Biochemist: One aromatic ring stands out at this site: a target phenylalanine in a loop, surrounded by acidic side chains. The target is a bacterial CRM domain-containing protein, and CRM domains are known for binding RNA. The partner is an antibody Fv, with each chain numbered sequentially from its own first residue.
Target sequence: MSDALTSAQTRKLKAIAQRLDASIKIGKNGLTDGFLKEVDDALKRDELVKVRFVEFKEEKKELAPKIAEQTQSHLVTRVGHVAVYYREKPDPAKRNIKE
Starting VH and VL: VH: QVQLQESGPGLVAPSQSLSITCTVSGFSFTTEFFNWVRQPPGKGLEWLGMILLPRMKYYNSALKSRLSISKDNSKSQVFLKMNSLHTDDTARYYCARMERFRFDYWGQGTTVTVSS VL: DIVLTQSPASLSASVGETVTITCRASGNIVKWLAWYQQKQGKSPQLLVYYASNLADGVPSRFSGSGSGTQYSLKINSLQPDDFGSYYCQHGFSNITFGGGTKLEIK
The ring is Phe56. What meets it at the start, and how firm is the evidence?

Structural biologist: VH Arg55 and Met56, both in CDR-H2, lie against target Phe56. Elsewhere, CDR-H3 works around target Gln70, and CDR-L3 around target Asp33. The structures are computed, and so is every reported effect on binding: each comes from an interface score, not an experiment.

Biochemist: The first variant is VH Arg55Lys + Arg100Asn + Phe101His. Arg55 pairs its charge with target Glu59 and covers Phe56. In CDR-H3, Arg100 lies against target Gln70 and Gln72, with a backbone hydrogen bond to Gln70, and Phe101 covers Leu36 and Lys37. What follows?

Structural biologist: The modelled interface deteriorates sharply, so the starting design remains the incumbent. Lys55 only grazes Phe56. Asn100 keeps the backbone hydrogen bond, and His101 gains hydrogen bonds to Gln70 but leaves Leu36. Losing that nonpolar contact may be part of the cost, as His is more polar than Phe.

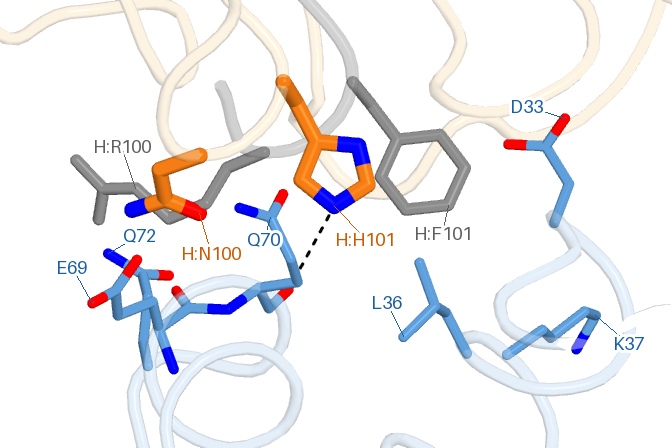
VH Arg100Asn and Phe101His near target Leu36, Lys37 and Gln70, with old side chains gray, new ones orange and target residues blue. In every panel, a dashed line is a polar contact in that particular model; the description keeps to bonds found in a majority of the models.

Biochemist: Next, CDR-H2 alone: VH Leu53Gly + Arg55Ala + Tyr58Ser. Leu53 rests on target Glu59 and Leu63, Arg55 holds Phe56 and Glu59, and Tyr58's side chain hydrogen-bonds to the backbone of Asn29 and Leu31.

Structural biologist: The modelled interface again deteriorates greatly, and the model cannot place this variant reliably, so there are no new contacts to read. The three edits together probably strip too much side chain from one loop. Which one matters most is unresolved.

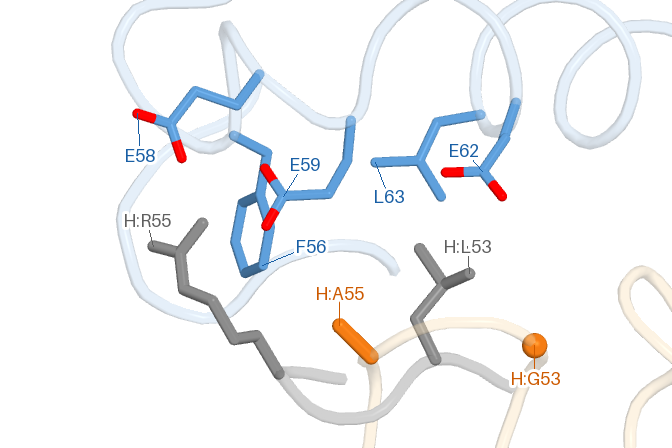
VH Leu53Gly and Arg55Ala near target Phe56, Glu59 and Leu63, with the variant laid onto the earlier design's pose.

Biochemist: Now VH Met98Leu + VL Phe92Val. Met98, in CDR-H3, has no steady target contact. Phe92, in CDR-L3, covers target Leu36 and Gln70 and makes a backbone hydrogen bond to Asp33.

Structural biologist: Here the modelled interface deteriorates plainly, though less than before. Val92 keeps Leu36 and the backbone hydrogen bond but gives up Gln70, while Leu98 still finds no steady partner. The smaller Val may simply cover less of the target.

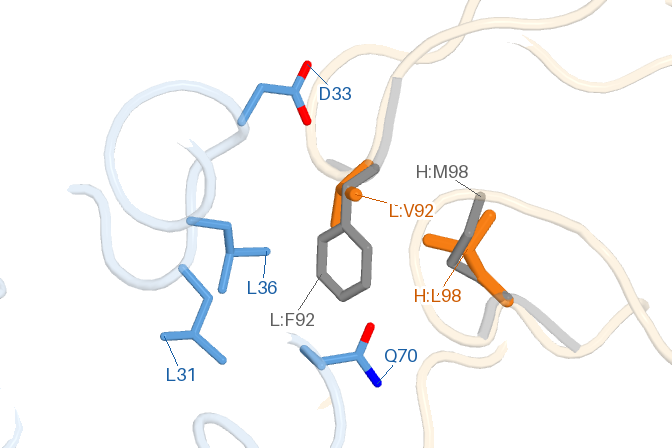
VL Phe92Val and VH Met98Leu near target Asp33, Leu36 and Gln70.

Biochemist: The following variant is VH Phe33Leu + Glu99His + VL Gly91Arg. Phe33, in CDR-H1, lies over target Leu31, Lys66 and Gln70. Glu99, in CDR-H3, hydrogen-bonds to Gln70, and Gly91, in CDR-L3, just reaches Asp33.

Structural biologist: With these edits the modelled interface deteriorates severely, and no trustworthy placement emerges. Leu33 lacks the aromatic ring that covers Lys66, which may contribute, but the edits cannot be separated. Even Arg91, opposite in charge to Asp33, does not rescue the variant.

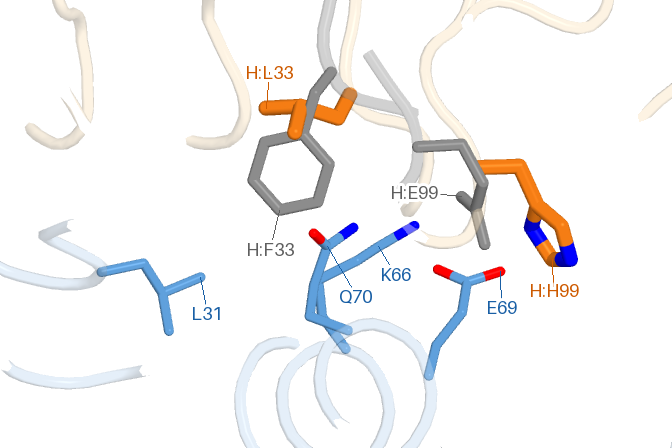
VH Phe33Leu and Glu99His near target Leu31, Lys66 and Gln70.

Biochemist: Then VH Thr31Ser + Met98Leu + Phe101Arg. Thr31, in CDR-H1, makes a backbone hydrogen bond to target Lys66. Met98 touches nothing steadily, and Phe101 covers Leu36 and Lys37.

Structural biologist: The modelled interface clearly improves, and this variant becomes the incumbent. Arg101 forms a salt bridge with target Asp40, stays against Leu36, and adds hydrogen bonds to Gln70. Ser31 keeps its backbone hydrogen bond, and Leu98 now brushes Gln70. Opposite charges meeting at Asp40 are a likely help, even though VH Glu32 and Glu99 move near the like-charged Glu69.

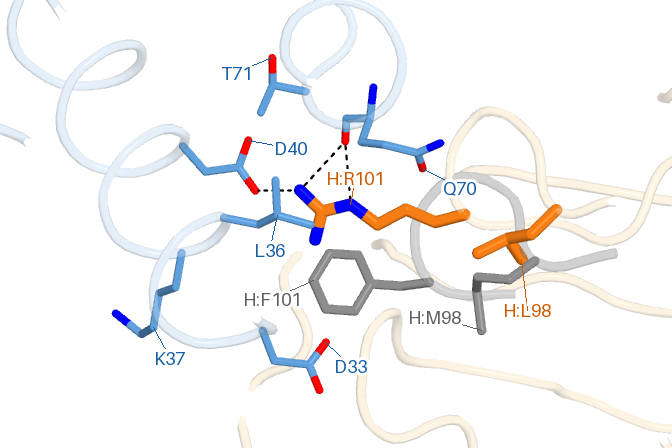
VH Phe101Arg and Met98Leu near target Leu36, Lys37, Asp40 and Gln70.

Biochemist: From that incumbent comes VH Thr30Pro + Phe33Tyr + VL Asn94Pro. Thr30 makes slight contact with target Glu62, Phe33 covers Leu31 and Lys66, and Asn94, in CDR-L3, has a backbone hydrogen bond to Asp33.

Structural biologist: The modelled interface deteriorates drastically, without a dependable pose. Proline restricts the backbone, so two of them may disturb the loops. The result says little about Tyr33 by itself.

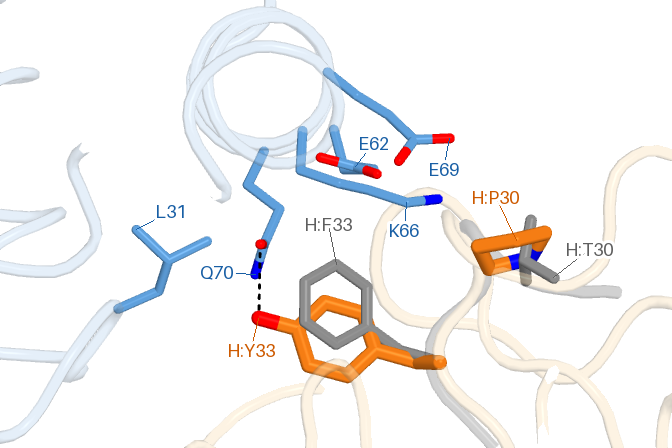
VH Phe33Tyr and Thr30Pro near target Leu31, Glu62 and Lys66.

Biochemist: What of VH Arg55Thr + Tyr58Asp? Arg55 still covers target Phe56 and pairs with Glu59, and Tyr58 still holds the backbone of Asn29 and Leu31.

Structural biologist: That variant also makes the modelled interface deteriorate badly, and its position on the target is uncertain. Thr55 is uncharged and cannot replace the salt bridge to Glu59, a plausible part of the loss. Asp58's share stays unknown.

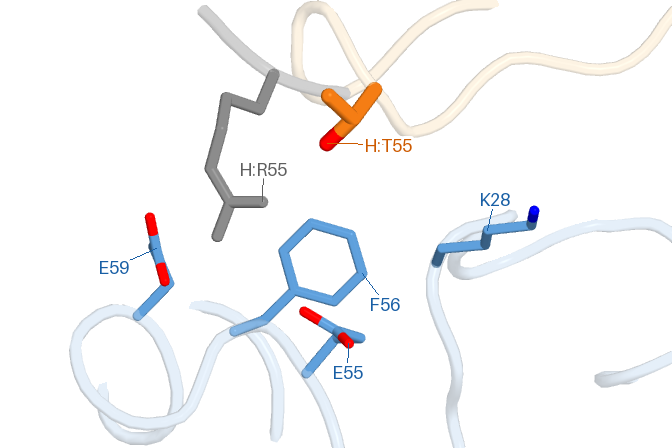
VH Arg55Thr near target Glu55, Phe56 and Glu59.

Biochemist: Consider VH Tyr58Phe + Glu99Leu + Arg101Lys. Tyr58 makes those two side-chain hydrogen bonds, Glu99 lies against target Glu69 despite the matching charge, and Arg101 joins Asp40, Leu36 and Gln70.

Structural biologist: By a wide margin, the modelled interface deteriorates. Phe58 settles against target Asn29, Leu31 and Thr32, but without the hydroxyl its hydrogen bonds are gone. Leu99 has only marginal contact with Glu69. Lys101 merely brushes Gln70, so positive charge alone seems not to replace what Arg101 does.

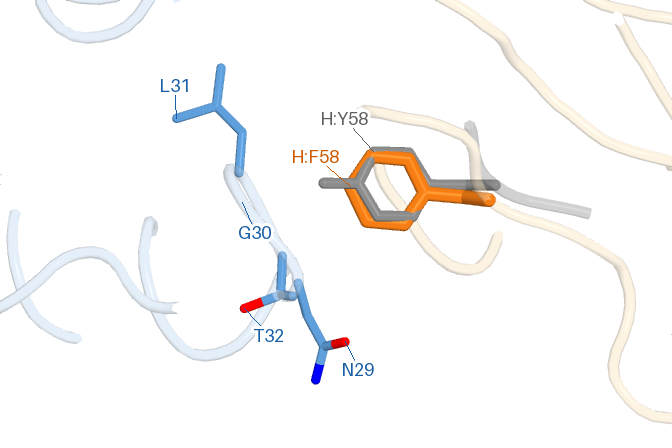
VH Tyr58Phe near target Asn29, Gly30, Leu31 and Thr32.

Biochemist: And VH Tyr58Val + VL Phe92His? Tyr58 has the same role as before, while Phe92 now spans target Leu31, Leu36 and Gln70 and keeps its backbone hydrogen bond to Asp33.

Structural biologist: Once more the modelled interface deteriorates heavily, with no reliable arrangement to inspect. Val58 has no polar group to hydrogen-bond with, and His92 is more polar than Phe beside two leucines. Either could contribute.

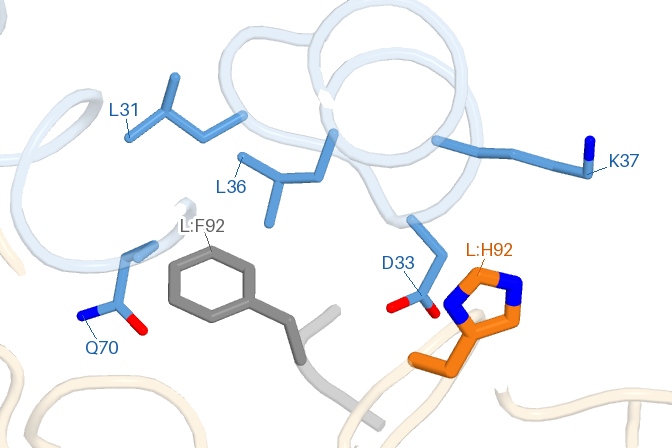
VL Phe92His near target Leu31, Asp33, Leu36 and Gln70, with the variant laid onto the earlier design's pose.

Biochemist: Next is VH Leu53Ile + Leu98Gln + VL Ser93Gly. Leu53 covers target Glu59 and Leu63, and Leu98 brushes Gln70. Ser93, in CDR-L3, touches Thr32 and hydrogen-bonds to Asp33 through both its backbone and its side chain.

Structural biologist: The modelled interface deteriorates strongly. Ile53 shifts to Phe56 and Glu59, leaving Leu63, and Gln98 brushes Gln70 much as Leu98 does. Gly93 retains only the backbone hydrogen bond. Having no side chain, it cannot supply the others, which is a reasonable partial explanation.

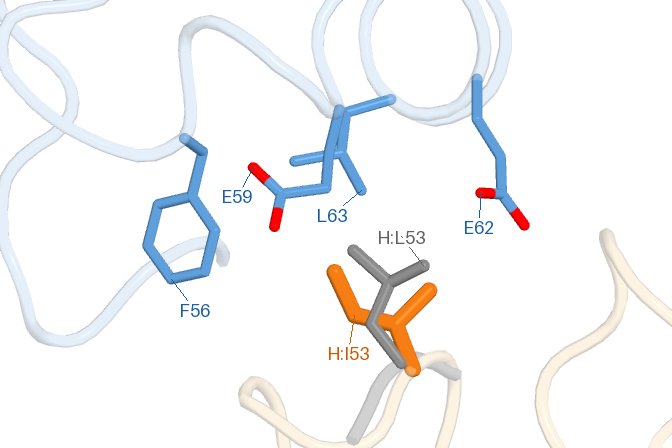
VH Leu53Ile near target Phe56, Glu59 and Leu63.

Biochemist: Then VH Glu99Asp + Arg100Ala + VL Phe92Tyr. Glu99 lies close to target Glu69. Arg100 rests against Glu69 and makes a backbone hydrogen bond to Gln70. Phe92 covers Leu31, Leu36 and Gln70.

Structural biologist: This combination makes the modelled interface deteriorate markedly. Tyr92 keeps every listed contact of Phe92, and Asp99 remains near Glu69. Ala100, however, hardly meets Glu69 or Gln70. Removing a positive charge beside Glu69 is a likely contributor, though not an isolated one.

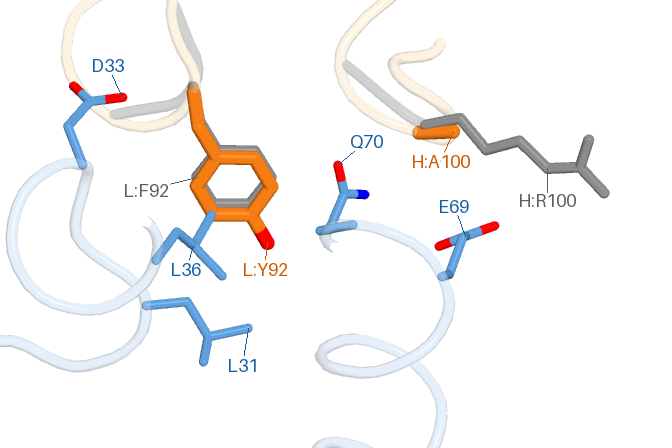
VL Phe92Tyr and VH Arg100Ala near target Leu31, Leu36, Glu69 and Gln70.

Biochemist: How about VH Arg55His + Met56Glu + VL Phe92Ile? Arg55 pairs with target Glu59 and covers Phe56. Met56 fills the space among Gly30, Leu31, Phe56 and Leu63, and Phe92 has its usual contacts.

Structural biologist: The modelled interface deteriorates profoundly. His55 loses steady contact, and Glu56 bonds to the backbone of Leu31 but leaves Gly30 and Leu63. Ile92 holds Leu36 and Gln70 but not Leu31. Glu56 also adds negative charge to an already acidic area, which may be unfavorable.

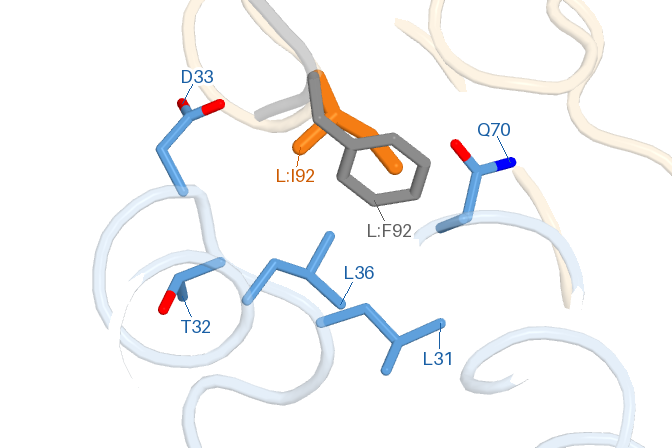
VL Phe92Ile near target Leu31, Asp33, Leu36 and Gln70.

Biochemist: Now VH Arg101Thr + VL Gly91Asp. Arg101 carries the Asp40 salt bridge and the contacts with Leu36 and Gln70, and Gly91 sits at the edge of Asp33.

Structural biologist: Both edits together leave the modelled interface far worse, with no pose to rely on. Thr101 cannot form the salt bridge, and Asp91 brings a like charge toward Asp33. Both effects are plausible, but their shares are unknown.

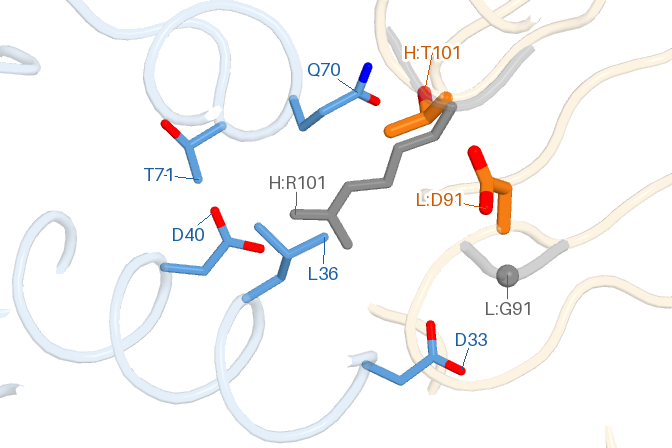
VH Arg101Thr and VL Gly91Asp near target Asp33, Leu36, Asp40 and Gln70, with the variant laid onto the earlier design's pose.

Biochemist: Back to CDR-H2, with VH Leu52Phe + Leu53Ser. Leu52 slightly touches target Leu63, while Leu53 covers Glu59 and Leu63.

Structural biologist: The modelled interface plainly improves, and this variant takes over as the incumbent. Phe52 lies against target Glu62 and Leu63, and Ser53 hydrogen-bonds to Glu59. The larger ring may take over coverage of Leu63 while a polar residue faces the acid. In exchange, Arg55 gives up its salt bridge with Glu59, and Phe33 its contact with Leu31.

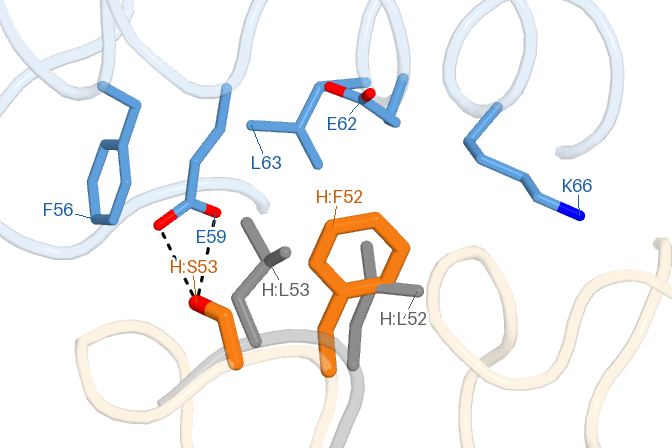
VH Leu53Ser and Leu52Phe near target Glu59, Glu62 and Leu63.

Biochemist: On the new incumbent, VH Phe33Tyr + VL Tyr50Glu. Phe33 now covers only target Lys66, and Tyr50, in CDR-L2, lies against Gln72.

Structural biologist: The modelled interface deteriorates substantially. Tyr33 still covers Lys66, but Glu50 scarcely reaches Gln72. Ser53 loses its hydrogen bond to Glu59, and Arg100 its backbone one to Gln70. Replacing Tyr50's ring with a charged chain may weaken that edge, but the contacts do not settle how much Tyr33 costs.

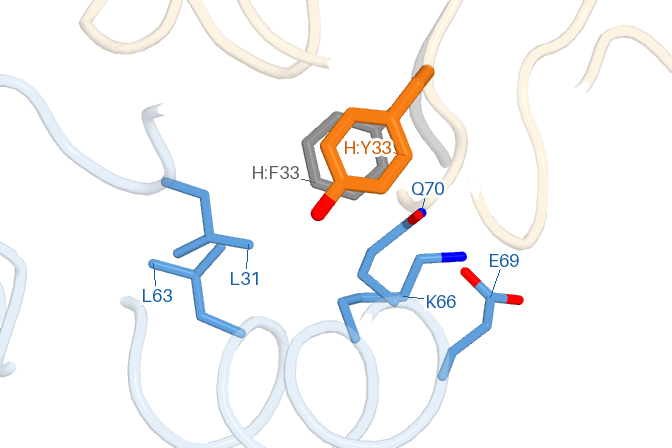
VH Phe33Tyr near target Leu31, Lys66 and Gln70.

Biochemist: Another pair: VH Glu99Tyr + VL Phe92Val. Glu99 crowds target Glu69, and Phe92 covers Leu31, Leu36 and Gln70 with its backbone bonded to Asp33.

Structural biologist: The modelled interface stays about level, so the incumbent is kept. Tyr99 still lies against Glu69, now without the matching charge. Val92 keeps Leu36, Gln70 and the backbone hydrogen bond but drops Leu31. Relief at Glu69 might offset the smaller side chain at position 92.

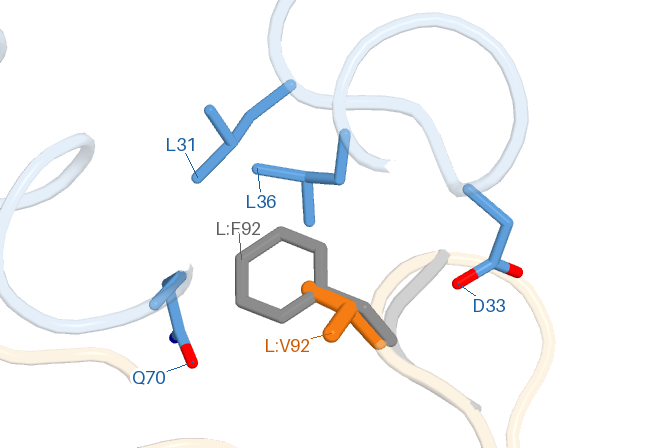
VL Phe92Val near target Leu31, Asp33, Leu36 and Gln70.

Biochemist: Finally, VH Met56Tyr + VL Phe92Gln + Ser93Tyr. Met56 fills the space around Gly30, Leu31, Phe56 and Leu63. Phe92 covers the leucines and Gln70, and Ser93 bonds to Asp33.

Structural biologist: The modelled interface deteriorates very strongly, and the pose is not credible. Tyr93 is much bulkier than Ser, so it may not fit beside Asp33, but three edits at once prevent a firm assignment.

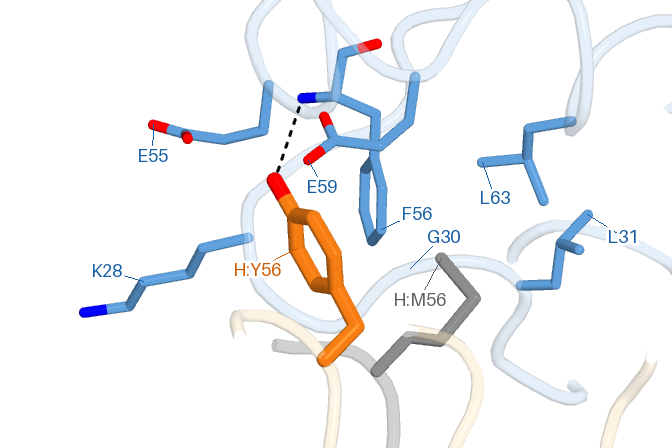
VH Met56Tyr near target Gly30, Leu31, Phe56 and Leu63.

Biochemist: Which design stands at the end?

Structural biologist: The incumbent with VH Thr31Ser + Leu52Phe + Leu53Ser + Met98Leu + Phe101Arg, and VL unchanged. Its modelled interface is better than the starting one.
Final VH and VL: VH: QVQLQESGPGLVAPSQSLSITCTVSGFSFTSEFFNWVRQPPGKGLEWLGMIFSPRMKYYNSALKSRLSISKDNSKSQVFLKMNSLHTDDTARYYCARLERRRFDYWGQGTTVTVSS VL: DIVLTQSPASLSASVGETVTITCRASGNIVKWLAWYQQKQGKSPQLLVYYASNLADGVPSRFSGSGSGTQYSLKINSLQPDDFGSYYCQHGFSNITFGGGTKLEIK

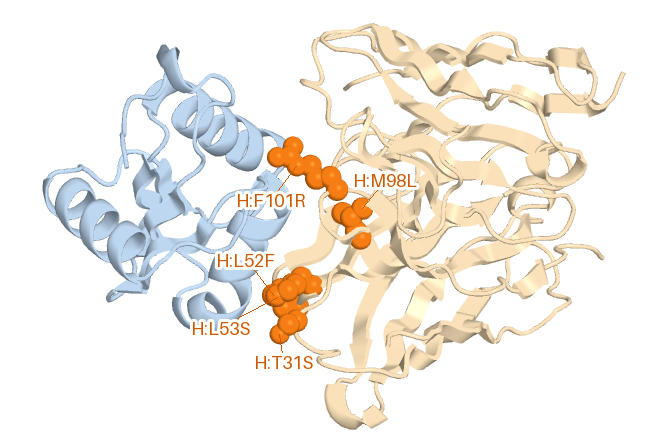
The whole final complex, with the target pale blue, the binder pale orange and the side chains that differ from the start as orange spheres.

Biochemist: So what does this target want from a binder?

Structural biologist: The predictions favor positive charge where the target is acidic. At VH 101, Arg reaches Asp40 while keeping Leu36 and Gln70, and both variants that replace it, with Lys or Thr, fare far worse. Arg is also favored at VH 55, where Lys, Ala, Thr and His all appear in failing combinations. In the final model it pairs with target Glu55 and still covers Phe56.

Around Phe56, Leu31 and Leu63, they favor nonpolar Met at VH 56 and an aromatic ring at VH 52, with small, polar Ser at VH 53 facing Glu59. Tyr at VH 58 looks valuable for its side-chain hydrogen bonds: Phe, Val, Ser and Asp all accompany large losses.

In VL, Phe92 suits the Leu31, Leu36 and Gln70 surface, though Val is tolerated in one pairing, and Ser93 suits Asp33. What to avoid, on this evidence, is added negative charge, proline in the contact loops and wholesale trimming of CDR-H2. Every variant combines edits, so these are preferences for a next design to test singly, not proven rules.